# Tuning a nanobody against an L7Ae family protein

The target is a ribosomal protein of the L7Ae family from Clostridia.

Target sequence: MKPDKVLSLLGLSKKAGKIESGNFCVEKAVKAGKAYLVLIANDASANTKKDIENMCSYYEVPWKFYGDKDSLGTAIGNEYRVCVALTDEGFAKAIEKLL

Starting nanobody, numbered sequentially along the chain: DVQLVESGGGLVQAGGSLRLSCAASGFTISDYVMYWGRQAPGKGREWVSGIYGDPPAIAYASSVKGRFTISRDNAKNTLYLQMNNLKPEDTALYYCAKEWFTGGAPYLYWGQGTQVTVSS

The two are predicted to dock like this:
């Protein structure tokens, strides 16, 4: 089974203070022009997925589905997170290369 | 066999410099998030700096930013920490670590560490 390098890099991004998580903080980062990549948990509700996808499309922020609420939360030291936003271009590009 | 062997620690006066090395074997360090941590006497472990990717994404704890520089030499499979302007509060056992996730669960492997002691 391959190591999940995306989750490892999310952990590093959190330690660097370059990640926002959860609907509210991700929305704020995207609308403020600070988000370079948004990851959405595959098991987020249909409404949550739709809202985040529409918002990211409007503000022209790249987004991808990745992992699940448990794995995204665990990677950044939390229990569950429906989404995360990378607020540093370097970390975002590094993650995109793995996707 | 995965191994991480730290070296370069020692006794140094405040304001001085040291360069720590972490020789890795059994895996390719550029394929993983690698980091330095430290543990001062009577304290828990503190994350210091991490590096991943090519070009590298690098992060530092606020307590060392501007003074410490993480780097790696992929040809030698070795991680480095250049420590400048050292302070007595930097005194700690310094260790390198390999971090990865499998099946959504985190895994961590760290070396034995190298002692850094900063005197006044």
């Amino acid at each position: 089974m391959k190591p999940d390098k995306v989750l490892s890099l999310l952990g590093l991004s959190k330690k660097a203070g370059k990640i926002e998580s959860g609907n509210f903080c991700v929305e704020k980062a995207v609308k403020a022009g600070k988000a370079y990549l948004v990851l959405i948990a595959n098991d987020a509700s249909a409404n949550t997925k739709k809202d985040i996808e529409n918002m990211c499309s409007y503000y022209e922020v790249p987004w991808k589905f990745y992992g699940d609420k448990d794995s995204l939360g665990t990677a950044i030291g939390n229990e569950y997170r429906v989404c995360v936003a990378l607020t540093d271009e370097g970390f975002a590009k590094a993650i995109e290369k793995l996707l | 066999d995965v191994q991480l062997v730290e070296s370069g620690g020692g006794l140094v006066q405040a304001g001085g410099s040291l360069r720590l090395s972490c020789a890795a074997s059994g895996f390719t360090i550029s394929d993983y998030v690698m980091y330095w941590g430290r543990q001062a006497p009577g304290k828990g472990r503190e994350w210091v700096s991490g590096i991943y990717g090519d070009p590298p994404a690098i992060a530092y704890a606020s307590s060392v930013k501007g003074r410490f520089t993480i780097s790696r030499d992929n040809a030698k499979n070795t991680l480095y920490l250049q420590m400048n302007n050292l302070k007595p509060e930097d005194t700690a056992l310094y260790y390198c670590a390999k971090e990865w996730f499998t099946g959504g669960a985190p895994y961590l492997y760290w070396g034995q560490g190298t002692q850094v002691t900063v005197s006044s």

Every structure and binding change here is a computational prediction, not an experimental observation.

## 1. G50D

Gly50, in the binder's CDR2, only grazes the target's Leu12. True or false: with G50D, the nanobody binds less well than the starting design?

True: it is predicted to bind far less well, and no reliable pose emerges. Aspartate probably crowds a tight spot while putting a charge beside a hydrophobic side chain. The start remains the running best.

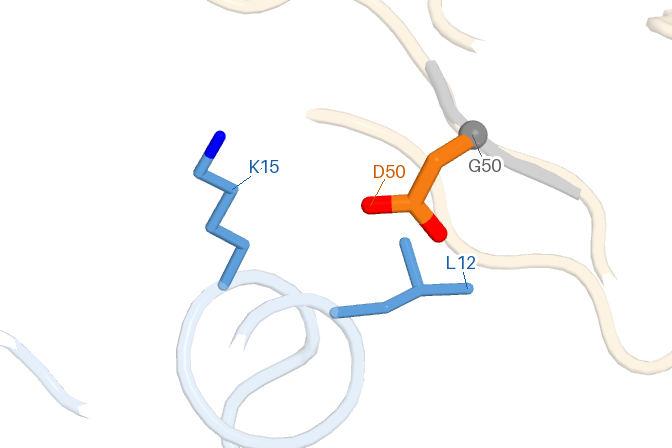
G50D laid onto the earlier pose, with the old residue gray, the new one orange and target Leu12 and Lys15 blue. These views use one predicted model apiece and draw its polar contacts as dashes; a bond that most other predictions lack is treated as absent in the text.

## 2. Y32V

The binder's Tyr32, in CDR1, rests against target Pro3. Following Y32V, how does this candidate compare with the running best?

Its predicted binding is far worse, with no dependable placement on the target. Aromatic rings stack well on proline, and valine may be too short to supply that surface or to support the neighbouring loops.

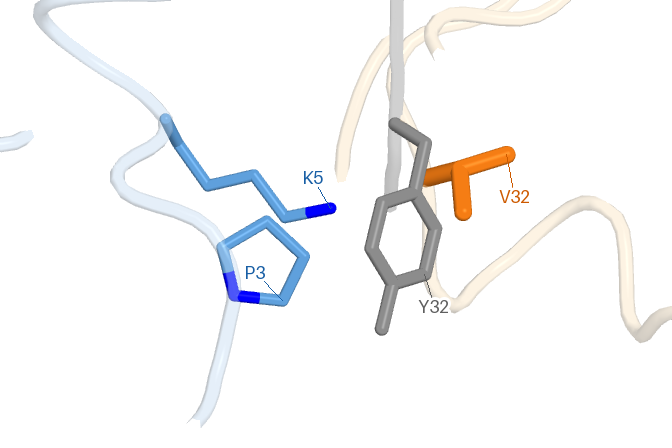
Y32V beside target Pro3 and Lys5.

## 3. A59I and E99H

In the binder, Ala59 of CDR2 sits against target Ala16, while Glu99 of CDR3 brushes target Ser8 and Lys15. Do A59I and E99H together disrupt association?

Yes, modelled association is severely disrupted, and the pose becomes uncertain. Isoleucine may be too bulky for the alanine's space, but this pair cannot tell us which replacement is responsible.

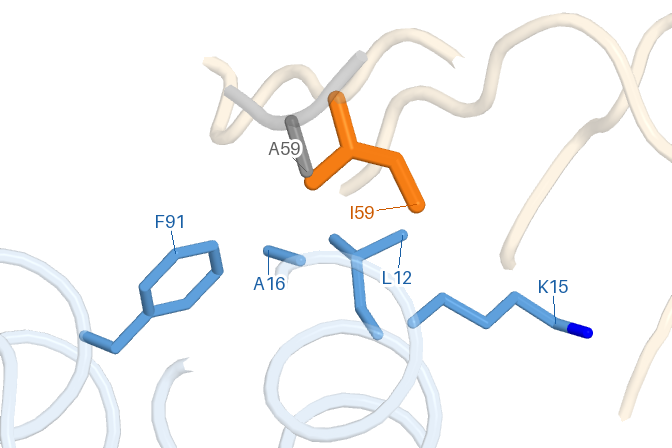
A59I among target Leu12, Lys15, Ala16 and Phe91.

## 4. T102L

Thr102, in the binder's CDR3, lies against target Met1. Is the T102L candidate likely to gain or lose affinity?

It is predicted to gain, and it becomes the running best. Leu102 still meets Met1, while binder Tyr52 loses its contact with target Leu98. A larger, nonpolar side chain plausibly suits methionine better than threonine does with its hydroxyl.

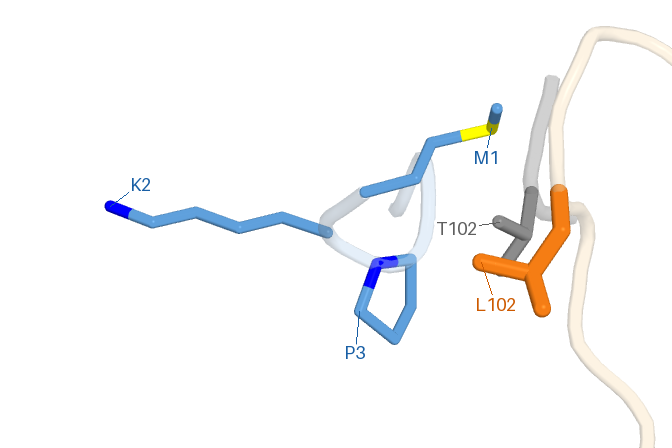
T102L beside target Met1, Lys2 and Pro3.

## 5. G104D

The binder's Gly104, also in CDR3, lightly touches target Leu7, Ser71 and Thr74. Can you tell whether G104D loses or gains affinity relative to the running best?

It loses a great deal of predicted affinity and has no convincing pose. There may be no room for a charged side chain here, or the loop may need a backbone shape that glycine adopts more easily.

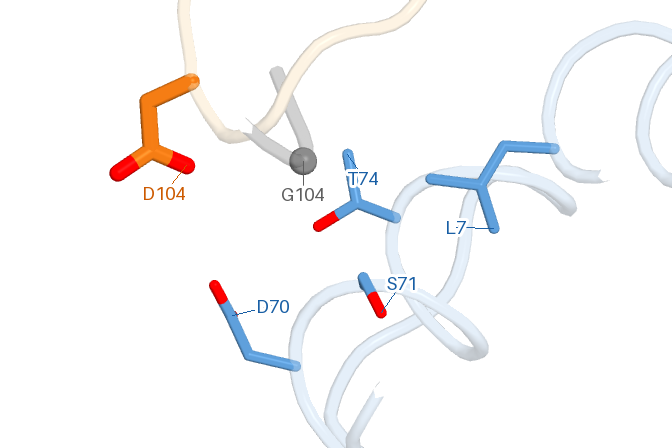
G104D laid onto the earlier pose, near target Leu7, Asp70, Ser71 and Thr74.

## 6. Y52W and A57L

In the binder's CDR2, Tyr52 lies against target Lys5 and Leu9, and Ala57 against target Phe91. After Y52W and A57L, does binding go down?

No, predicted binding goes up, and both replacements join the running best. Trp52 keeps the Leu9 contact, Leu57 covers target Gly90 as well as Phe91, and binder Ala59 gives up a contact with target Leu12. Fuller coverage of a hydrophobic patch is a reasonable explanation, though neither replacement can claim the gain alone.

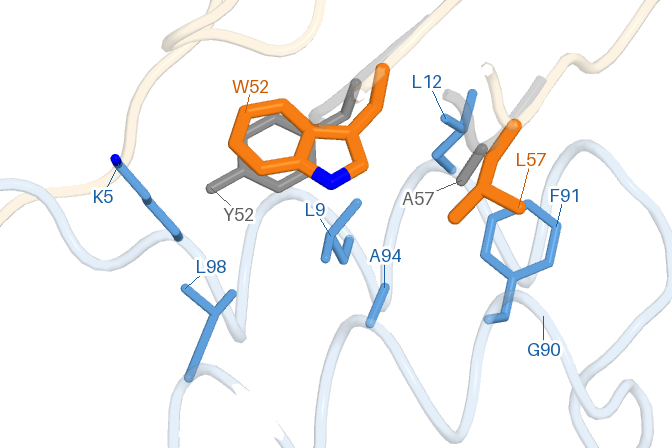
Y52W and A57L with target Lys5, Leu9, Leu12, Gly90, Phe91, Ala94 and Leu98.

## 7. L57T

Binder Leu57 now spans Gly90 and Phe91 on a target helix. True or false: with L57T, the nanobody no longer binds as well as the running best?

True: computed binding is far weaker. Thr57 holds Phe91 but not Gly90. Binder Ala59 also loses target Lys15, and binder Leu102 loses target Pro3. Threonine is probably too short and polar to cover this surface.

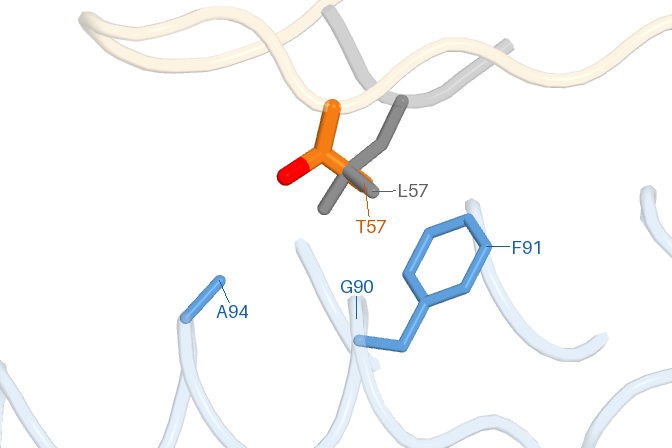
L57T facing target Gly90, Phe91 and Ala94.

## 8. E99V

The binder's Glu99 makes only glancing contact with target Ser8. Following E99V, how does binding compare with the running best?

It is predicted to be better, so Val99 is carried forward. Valine touches Ser8 just as lightly, and the contacts do not explain the gain. One possibility is that it avoids the cost of partly burying a charge.

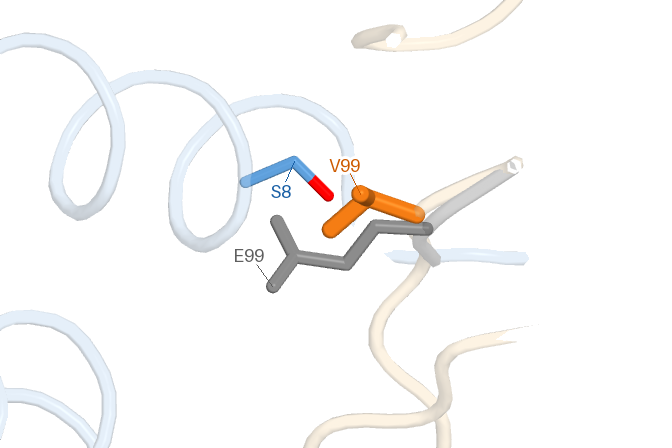
E99V near target Ser8.

## 9. L57Y

Return to binder Leu57, lying over target Gly90 and Phe91. Does L57Y disrupt association?

Yes, predicted association suffers badly. Yet Tyr57 keeps both contacts and adds target Ala94, while binder Trp52 gains target Leu98. More contact need not mean a better fit: the rigid ring may sit awkwardly where leucine settles easily.

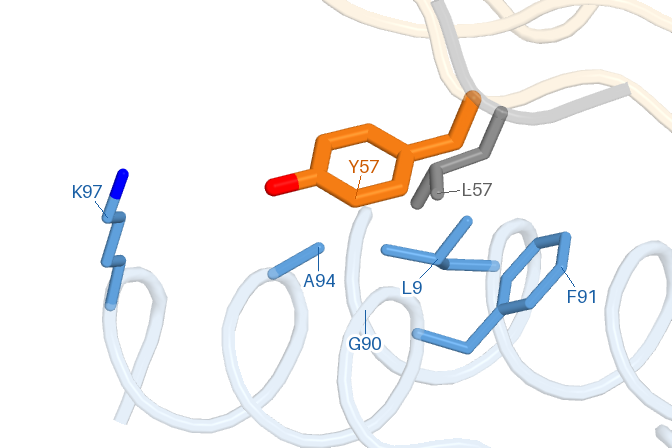
L57Y among target Leu9, Gly90, Phe91, Ala94 and Lys97.

## 10. L57F

Phenylalanine offers a ring without the hydroxyl, again where binder Leu57 meets target Gly90 and Phe91. Would you expect L57F to gain or lose affinity?

It is expected to lose heavily. Phe57 reaches the same residues as tyrosine, while binder Val33 loses target Leu12 and binder Ala59 loses target Lys15. Since both rings fare poorly, size or shape is a likelier problem than the hydroxyl. Leu57 stays.

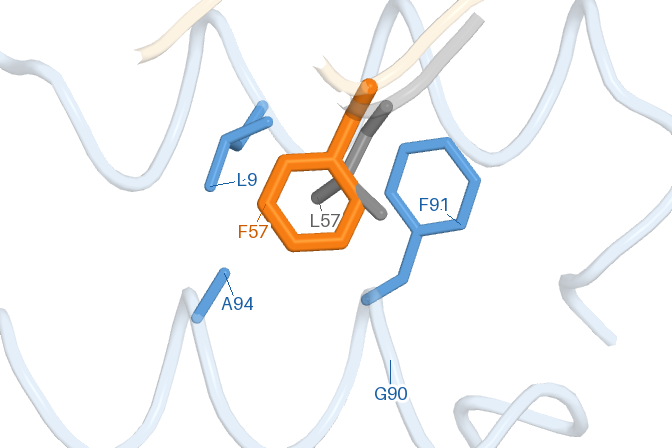
L57F among target Leu9, Gly90, Phe91 and Ala94.

## 11. L102G

In the running best, binder Leu102 lies along Met1, Lys2 and Pro3 of the target's N-terminal loop. Who can say whether L102G loses or gains affinity?

The prediction is a large loss. Gly102 merely skims Met1, and new contacts from binder Trp100 to target Pro3 and binder Phe101 to target Thr74 do not compensate. Removing the side chain probably sacrifices hydrophobic packing and loosens CDR3.

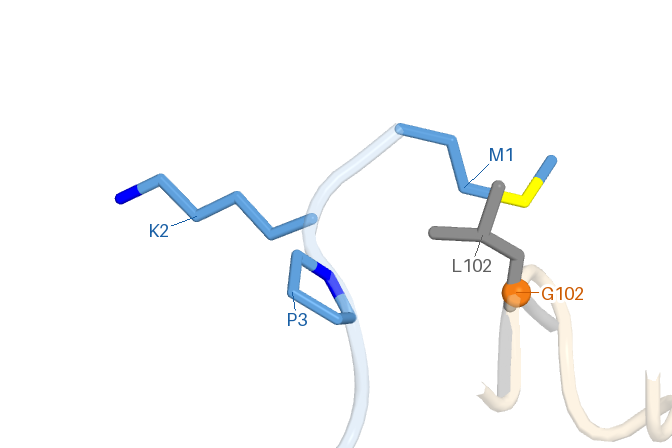
L102G beside target Met1, Lys2 and Pro3.

## 12. P106Q

Pro106, in the binder's CDR3, leans on Thr74 in a target helix. After P106Q, does binding go down?

No, predicted binding stays about level, and the running best is unchanged. Gln106 hardly reaches Thr74, but binder Phe101 picks up that residue and binder Trp100 gains target Pro3. These contacts may offset the loss, and the proline ring itself seems dispensable.

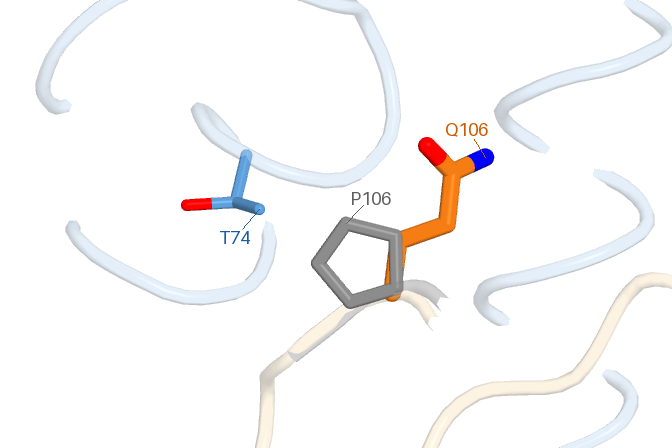
P106Q next to target Thr74.

## 13. W52Y and L102I

Binder Trp52 currently contacts target Lys5 and Leu9, and binder Leu102 covers target Met1 through Pro3. True or false: with W52Y and L102I, the nanobody binds less well than the running best?

False: it is predicted to bind about as well, and neither replacement is kept. Tyr52 retains Leu9 and Ile102 retains Met1, while binder Tyr35 gains target Lys15 and binder Trp100 gains target Pro3. Preserving aromatic and aliphatic character may be enough, although opposing effects could also cancel.

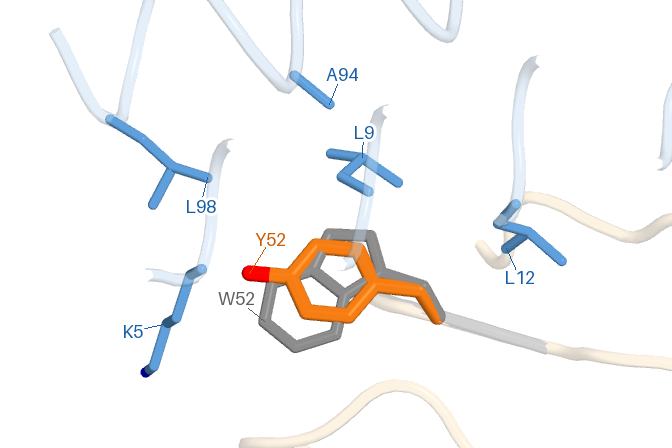
W52Y with target Lys5, Leu9, Leu12, Ala94 and Leu98.

## 14. A59L

The binder's Ala59 nestles against Lys15 and Ala16 on a target helix. Following A59L, how does the candidate compare with the running best?

Modelled binding is far worse, and no trustworthy pose is found. This time the position changes alone, which supports the inference that the gap is too narrow for a bulky side chain.

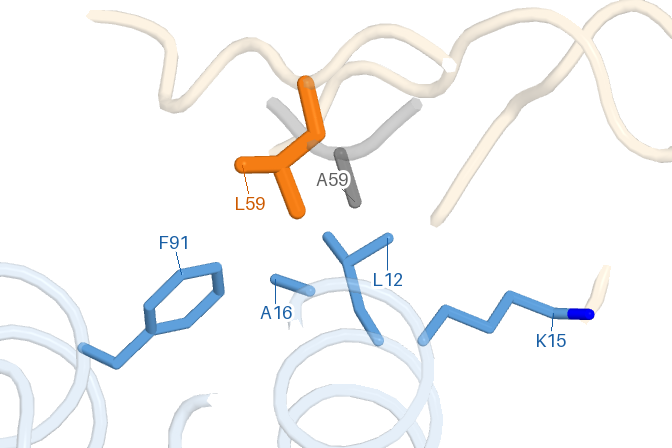
A59L among target Leu12, Lys15, Ala16 and Phe91.

## 15. D31E

Asp31, in the binder's CDR1, forms a salt bridge with target Lys5 in the starting design but scarcely touches it in the running best. Does D31E disrupt association?

No, computed association is essentially unaffected, and Asp31 stays. Glu31 has the same charge and an equally faint contact with Lys5, so its extra length apparently offers little.

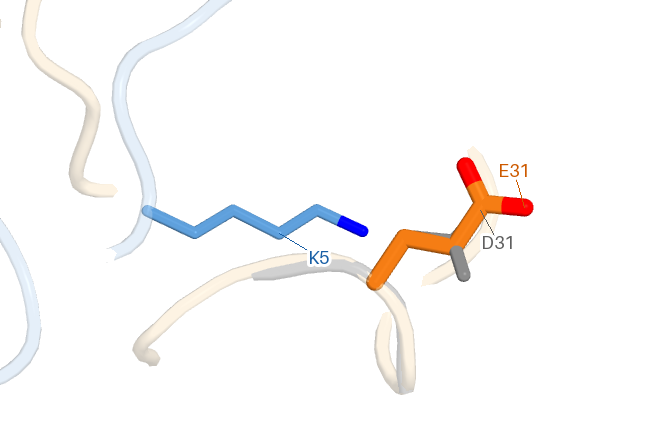
D31E near target Lys5.

## 16. P106L

Consider again binder Pro106, resting on target Thr74. Is P106L likely to gain or lose affinity?

It is predicted to lose a great deal. Leu106 meets target Gly11 instead of Thr74, and binder Leu102 loses target Pro3, although binder Trp100 and Phe101 gain Pro3 and Thr74 respectively. Because glutamine is tolerated, size alone is an unlikely cause. Leucine's branching nearer the backbone may be harder to accommodate.

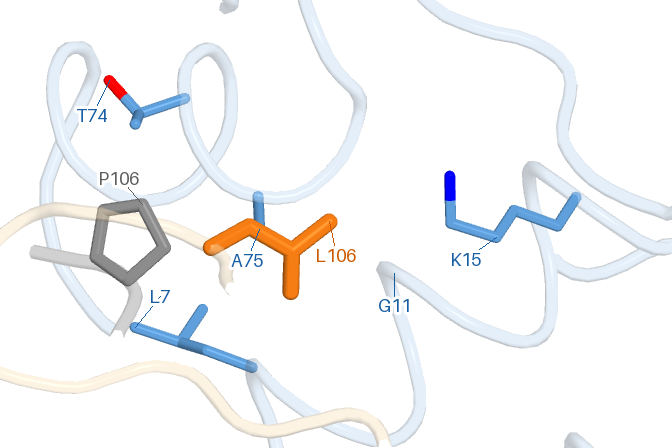
P106L among target Leu7, Gly11, Lys15, Thr74 and Ala75.

## 17. Y35S and F101L

Tyr35, in the binder's CDR1, grazes target Gly11, Leu12 and Lys15. Phe101, in its CDR3, makes a backbone-to-backbone hydrogen bond with target Asp4 and presses against target Leu7, Ser8 and Ala75. Can you tell me whether Y35S with F101L loses or gains affinity?

Predicted affinity falls sharply, and the pose shifts. Leu101 keeps only Ser8, binder Leu102 loses target Met1 and Pro3, and binder Pro106 loses target Thr74. Binder Asp31 gains a backbone hydrogen bond to target Lys5, and binder Ala59 and Val99 reach target Leu12 and Pro3 respectively. Losing the phenyl ring may unseat CDR3, but Y35S could contribute too.

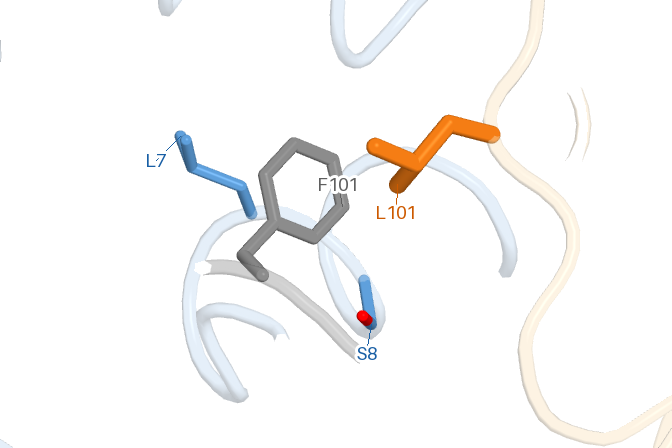
F101L near target Leu7 and Ser8, with the old binder laid onto the new pose.

## What does this target want from a binder?

The overall best is candidate 8, which carries Y52W, A57L, E99V and T102L and is predicted to bind far better than the start.

Its sequence: DVQLVESGGGLVQAGGSLRLSCAASGFTISDYVMYWGRQAPGKGREWVSGIWGDPPLIAYASSVKGRFTISRDNAKNTLYLQMNNLKPEDTALYYCAKVWFLGGAPYLYWGQGTQVTVSS

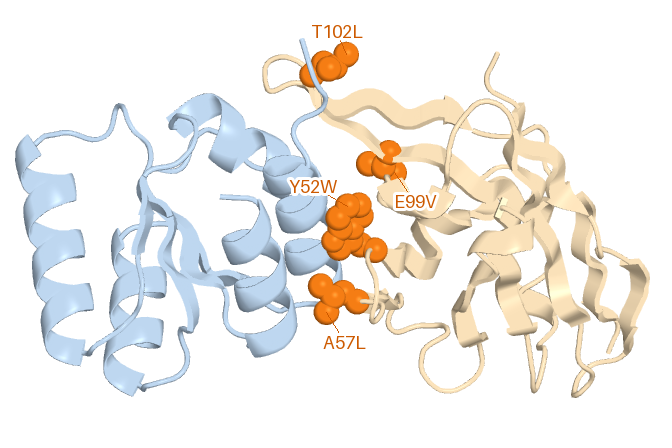
The final complex, with the target pale blue, the binder pale orange and side chains that differ from the start as orange spheres.

The predictions favor a largely hydrophobic, closely fitted interface. In the binder's CDR3, Phe101 lies against target Leu7, Ser8 and Ala75 and bonds to the backbone of target Asp4. Binder Leu102 covers the target's first three residues, and binder Pro106 meets target Thr74. From CDR2, Trp52 contacts target Lys5 and Leu9, Leu57 covers target Gly90 and Phe91, and Ala59 fits against target Lys15 and Ala16. Binder Val33 adds contacts with target Ser8 and Leu12, and framework Trp47 with target Lys15.

Along the binder, they favor an aromatic residue at 52, leucine at 57, valine over glutamate at 99 and a sizeable aliphatic side chain at 102, with Tyr32, Tyr35 and Phe101 left in place. Glutamate at 31 and glutamine at 106 are tolerated without clear benefit. They argue against aspartate in place of Gly50 or Gly104, bulk at 59, threonine or an aromatic ring at 57, glycine at 102 and leucine at 106. Added hydrophobic surface is predicted to help only where its shape fits the space the target offers.